# Side-chain replacements in a nanobody against ribosome hibernation promoting factor

The nanobody covered a mostly helical surface of ribosome hibernation promoting factor from Klebsiella oxytoca. One stretch of this surface presented lysines among phenylalanines, and another presented aspartates among nonpolar residues.

Target: MQLNITGHNVEITPAMRDFVTAKFSKLEQFFDRINQVYIVLKVEKVTQIADANLHVNGGEIHASAEGQDMYAAIDGLIDKLARQLTKHKDKLKQH

Starting nanobody: QLQLVESGGGLVQAGGSMRLSCAASRNVRIFYNGWHRQAPGKQRELVAKILGDLIDYADSVKGRFTISRDNTKNTVYLQMNSLKVEDTAVYYCAADPYPNTREYWGQGTQVTVSS

The two are predicted to dock like this:
């Protein structure tokens, strides 16, 4: 898995990078064909936004979440990705 | 700090069933839960893991063990059926809460399966 993190109007601190990396590492334990992950962490006015595109076997998965702080936004993003990965995994089991 | 408390372990005959519980000490949202076990003289091994609706098991327990989670109680369960002597181990609960990435561990509960 390749993880790419970009900031828009926000400095990506080592702590943020570690947080994102750790969460996606746990997620990858359930879905072993995540090829690339593109994450954009951005601030628009007062809104903290976390976006991700995942390139997986069988397609792409996109999710976006916002929060009052960036860690809350990232947590929400992971939650949405877990739900979408579950749906993707179920679709691959169907014929 | 988050503390995890395992319960439900003990002595059971081969072929029997047992349910382990792991409760978090405070009401926080848990991102990831895992059950691990360590038999005497062996390395600790993953038994079951859950993240949202994603669930996975070690091959040695598939079809016999079921992990589940009650988010309203911040409790994860391991239902163990068709127990074998080789399932004898100390079972450990692990949790990775929101918003923290630190993995927390319980102190373990002994499960002993007699023939």
């Amino acid at each position: 898995m390749q993880l790419n993190i970009t900031g828009h109007n926000v400095e990506i601190t080592p702590a943020m990078r570690d947080f994102v990396t750790a969460k996606f590492s746990k997620l990858e334990q359930f879905f072993d064909r995540i090829n690339q992950v593109y994450i954009v962490l951005k601030v628009e006015k007062v809104t903290q936004i976390a976006d991700a595109n995942l390139h997986v076997n069988g397609g792409e998965i996109h999710a976006s979440a916002e929060g009052q702080d960036m860690y809350a936004a990232i947590d929400g993003l992971i939650d949405k990705l877990a739900r979408q990965l579950t749906k993707h995994k179920d679709k691959l089991k169907q014929h | 700090q988050l503390q995890l408390v395992e319960s439900g372990g003990g002595l059971v005959q081969a072929g029997g069933s047992m349910r382990l519980s792991c409760a978090a000490s405070r009401n926080v949202r848990i991102f990831y839960n895992g059950w691990h076990r360590q038999a005497p003289g062996k390395q600790r091994e993953l038994v079951a893991k859950i993240l949202g609706d994603l669930i996975d098991y070690a091959d040695s327990v598939k079809g016999r063990f079921t992990i589940s989670r009650d988010n309203t109680k911040n409790t994860v369960y391991l239902q163990m059926n068709s127990l074998k002597v080789e399932d004898t181990a100390v079972y450990y609960c692990a949790a990775d809460p929101y918003p923290n990435t630190r993995e927390y561990w319980g102190q373990g509960t002994q499960v002993t399966v007699s023939s």

Residues are numbered sequentially along each chain, not by an antibody scheme. All structures and binding effects here were computed, and confirming them would take experiments. Each variant was built on the running best, initially the starting nanobody, and compared with it.

1. Y32Q in CDR1 and L54T in CDR2 together gave a much lower predicted affinity. Binder Y32 had rested against target K26 and F30, and binder L54 against target F30 and T86. The variant could not be placed reliably on the target. Smaller, polar side chains probably covered F30 less well, although neither replacement could be blamed alone.

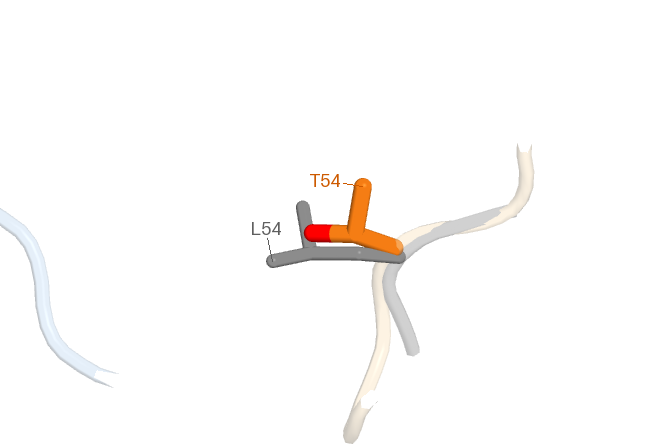
L54T, with the old binder laid onto the new pose, the old side chain gray and the new orange; target residues, blue in the close-ups, are too distant to appear here. In every panel, a dashed line is a polar contact in that particular model; a bond that most other predictions lack is treated as absent in the text.

2. With R29N in CDR1, the nanobody underperformed in silico. The arginine had formed a salt bridge with target D79, and no dependable pose emerged without it. Asparagine is shorter and neutral, so the loss of charge pairing was a plausible cause.

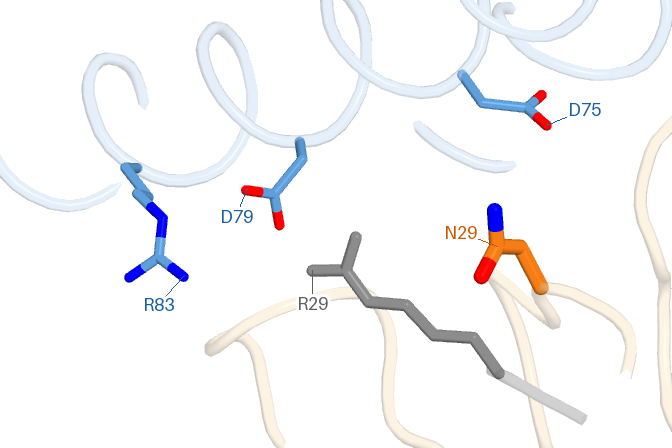
R29N with target D75, D79 and R83.

3. Combining I55A in CDR2 with D96E in CDR3 produced a better predicted binder. Binder I55 had only grazed target F30 and K89, and alanine made no lasting contact. Binder D96 had scarcely reached target K26, whereas glutamate, one methylene longer, formed salt bridges with K23 and K26. Binder F31 also gained contact with target L27, and binder Y98 with target K23 and D79, while the hydrogen bond from binder K49 to target Q29 and the bridge from binder E103 to K26 disappeared. The longer reach at position 96 seemed the likelier benefit, but it was not tested alone. Both replacements entered the running best.

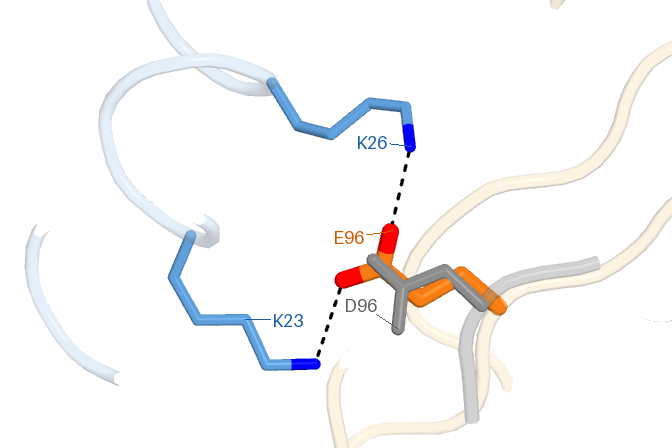
D96E with target K23 and K26.

4. The calculation strongly disfavored F31L in the binder's CDR1. The phenylalanine had nestled among target K23, K26, L27 and I78, and the leucine variant had no trustworthy pose. Since leucine is also hydrophobic, the size and flat shape of the ring probably mattered.

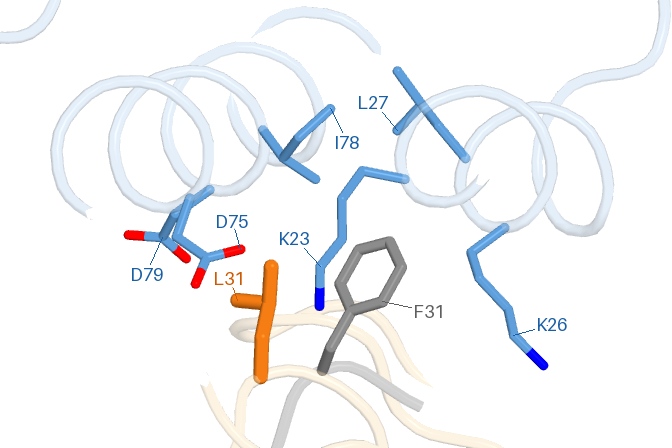
Binder F31L with target K23, K26, L27 and I78.

5. N100Y in CDR3 lowered the predicted affinity. Both residues made a backbone hydrogen bond to target K23, so the ring added no contact of its own. Binder T101 lost its packing against K23, while binder E103 regained its bridge to target K26 and binder R29 was no longer near the like-charged target R83. These mixed changes did not clearly explain the result.

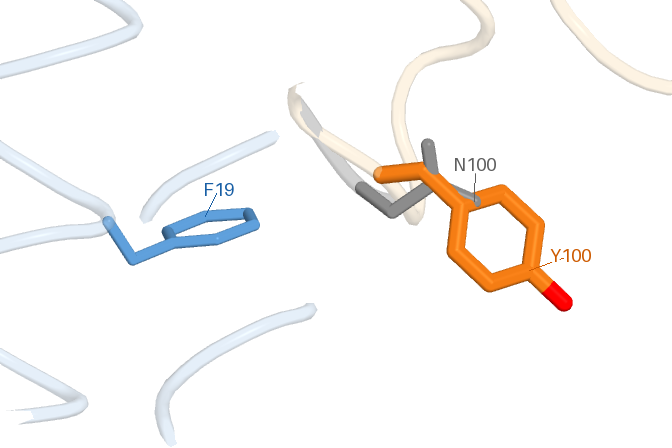
N100Y with target F19.

6. A variant carrying P97Q and T101Y, both in CDR3, was a far poorer predicted binder. Binder P97 had made a backbone hydrogen bond to target K23, and binder T101 had lain against target F19, A22 and K23. The new binding geometry was uncertain. Removing proline may have loosened the loop, or tyrosine may have been too bulky for the threonine's place.

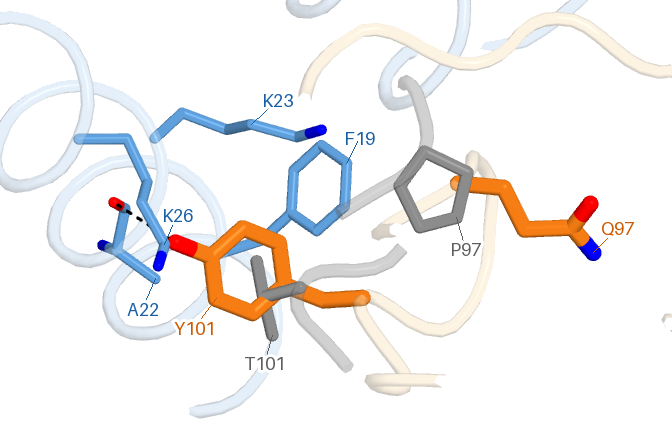
P97Q and T101Y with target F19, A22, K23 and K26.

7. K49I in CDR2 underperformed by a wide margin in silico. The lysine had leaned on target F30, and the isoleucine variant could not be positioned with confidence. Lysine's long, flexible hydrocarbon stem can lie along an aromatic ring, a fit that the shorter, branched isoleucine perhaps could not reproduce.

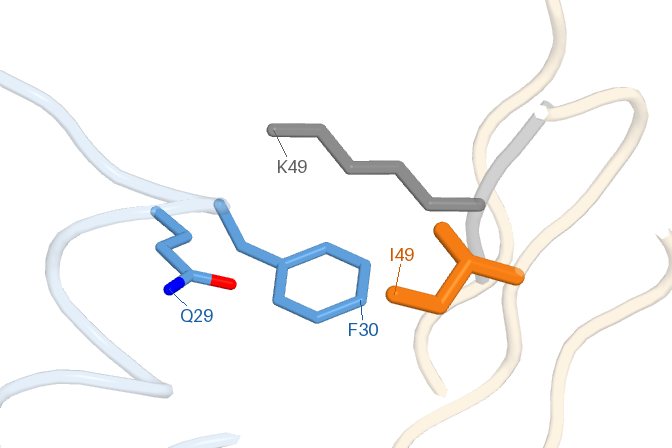
K49I with target Q29 and F30.

8. The binder replacement F31Q was disfavored by the calculation. The pose shifted: where the ring had touched target K23, K26, L27 and I78, glutamine hydrogen-bonded to K23, D79 and the backbone of D75, and lay against D75 and I78. Binder R29 gained a salt bridge with D75, but binder E96 lost its bridge to K23. The new polar contacts apparently did not repay the loss of aromatic packing, perhaps because polar groups must shed water to pair up.

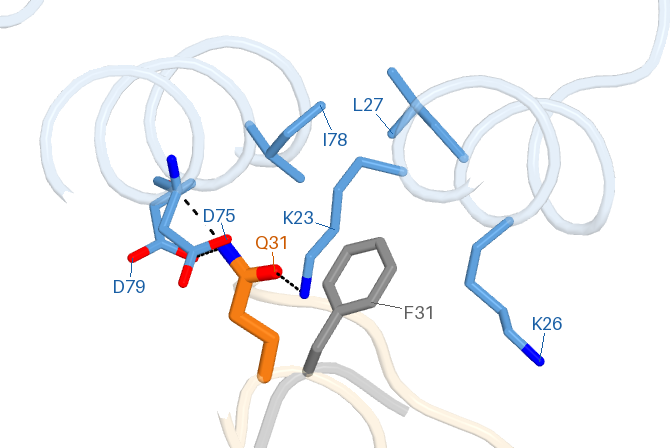
Binder F31Q with target K23, K26, L27, D75, I78 and D79.

9. N100S in CDR3 made a poorer predicted binder. Serine kept the backbone hydrogen bond to target K23. Elsewhere, binder L51 lost contact with target K26, while binder K49 and E103 recovered their bonds to target Q29 and K26, respectively. A larger and a smaller residue had now both fallen short of asparagine, for reasons the contacts left unclear.

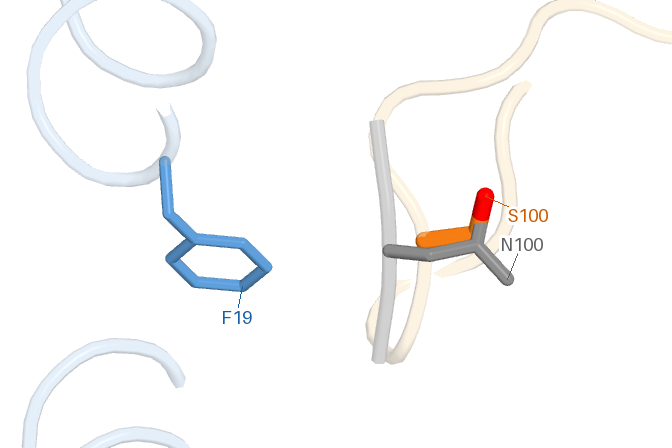
N100S with target F19.

10. Y32W in CDR1, paired with L51W in CDR2, sharply lowered the predicted affinity. Both original residues had touched target K26 and F30, with the leucine also reaching target L27. No reliable pose was found for the variant. Two tryptophans may have overcrowded this shared patch, though their separate effects were unknown.

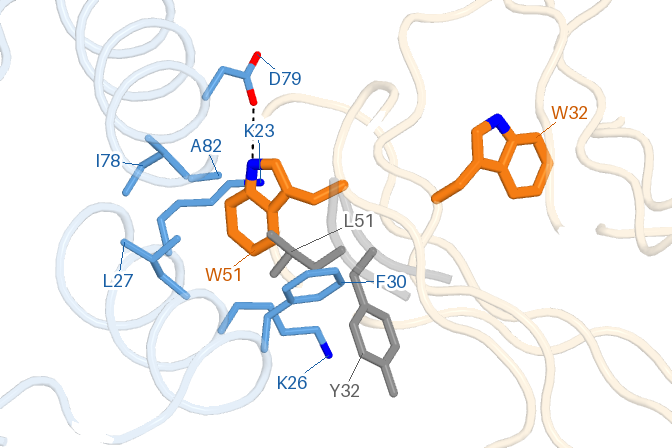
Y32W and L51W with nearby target residues, including K26, L27 and F30.

11. P99L in CDR3 outperformed the running best in silico. Proline had only brushed target F19 and D75, whereas leucine settled against target Y71 and A72 and made a backbone hydrogen bond to D75. Leucine offers both a longer nonpolar side chain and the backbone NH that proline lacks, and either could have helped. Among other changes, binder Y98 lost its backbone bond to target K23, and binder R29 no longer lay close to the like charge of target R83. P99L was carried forward with I55A and D96E.

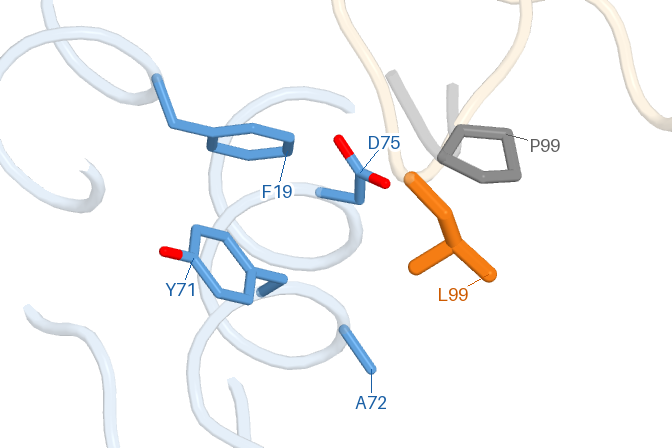
P99L with target F19, Y71, A72 and D75.

12. With F31E in its CDR1, the nanobody became a much poorer predicted binder. The ring had been lodged against target K23, K26 and I78, and the glutamate variant gave no credible pose. Despite the nearby positive charges, this site seemed to call for a partner for the lysines' hydrocarbon stems and the isoleucine.

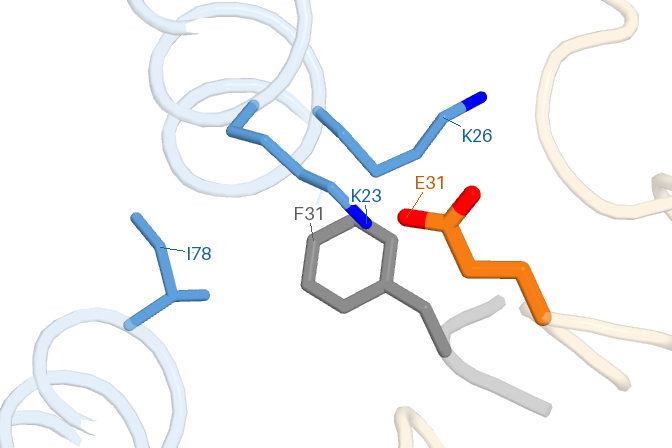
Binder F31E with target K23, K26 and I78.

13. P97W in CDR3 was heavily disfavored by the calculation. The backbone hydrogen bond to target K23 survived, but that lysine lost its salt bridge with binder E96 and its packing with binder T101. Target K26 gained contacts with binder E96 and E103, while the tryptophan ring itself found no partner. Proline probably served to shape the loop, which would also fit the variant containing P97Q.

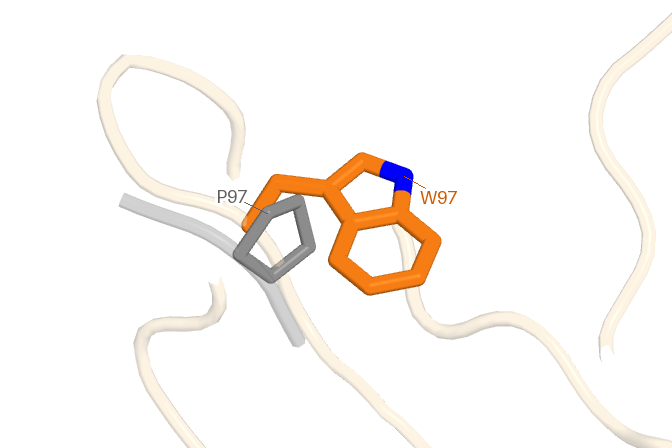
P97W, with no target residue near enough to be drawn.

14. E96L in CDR3 raised the predicted affinity. Glutamate's salt bridges with target K23 and K26 gave way to leucine packing against the same lysines. Binder E103 regained its bridge to K26 and binder Y32 gained a hydrogen bond to target Q29, although binder T101 lost contact with K23. Across aspartate, glutamate and leucine, reaching the lysines seemed to matter more than carrying a charge, and leucine may have been less costly to bury. The replacement was kept.

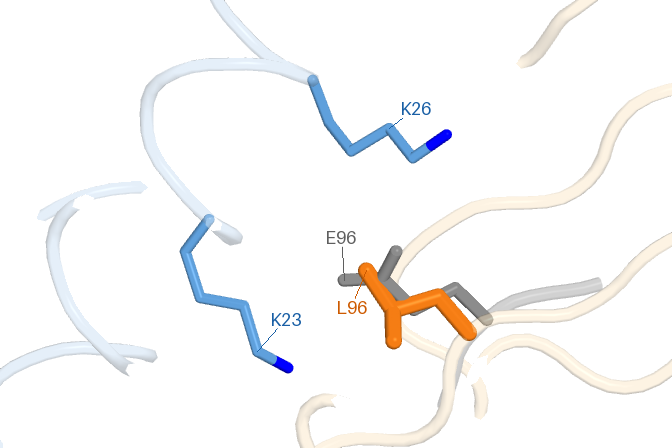
E96L with target K23 and K26.

The best design overall carried I55A, D96L and P99L. It was a far better predicted binder than the starting nanobody, and its interface was modelled with confidence.

Final nanobody: QLQLVESGGGLVQAGGSMRLSCAASRNVRIFYNGWHRQAPGKQRELVAKILGDLADYADSVKGRFTISRDNTKNTVYLQMNSLKVEDTAVYYCAALPYLNTREYWGQGTQVTVSS

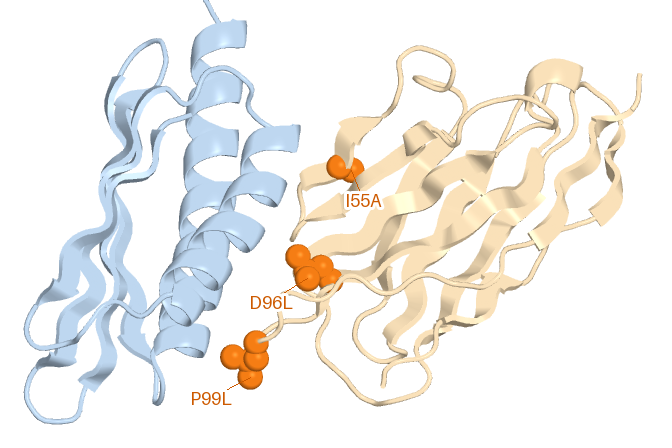
The final complex, with the target pale blue, the binder pale orange and the side chains changed by I55A, D96L and P99L as orange spheres.

Against this target, the predictions favored nonpolar cover for target K23, K26 and F30, supported by polar contacts. Binder F31 was preferred to leucine, glutamine and glutamate, suggesting a need for an aromatic ring, while binder Y32, K49, L51 and L54 surrounded target F30. In CDR3, the calculation favored leucine at 96 against the target lysines and leucine at 99 against target Y71 and A72, with binder P97 and N100 retained and E103 supplying a salt bridge. Arginine was preferred to asparagine at binder position 29.

The predictions argued against isoleucine at binder position 49 and tryptophan at 97. They also disfavored the paired replacements that made 32 and 54 smaller and polar, enlarged 32 and 51, or removed P97 while enlarging 101. Extra hydrogen bonds or a complementary charge were no substitute for the ring at binder position 31.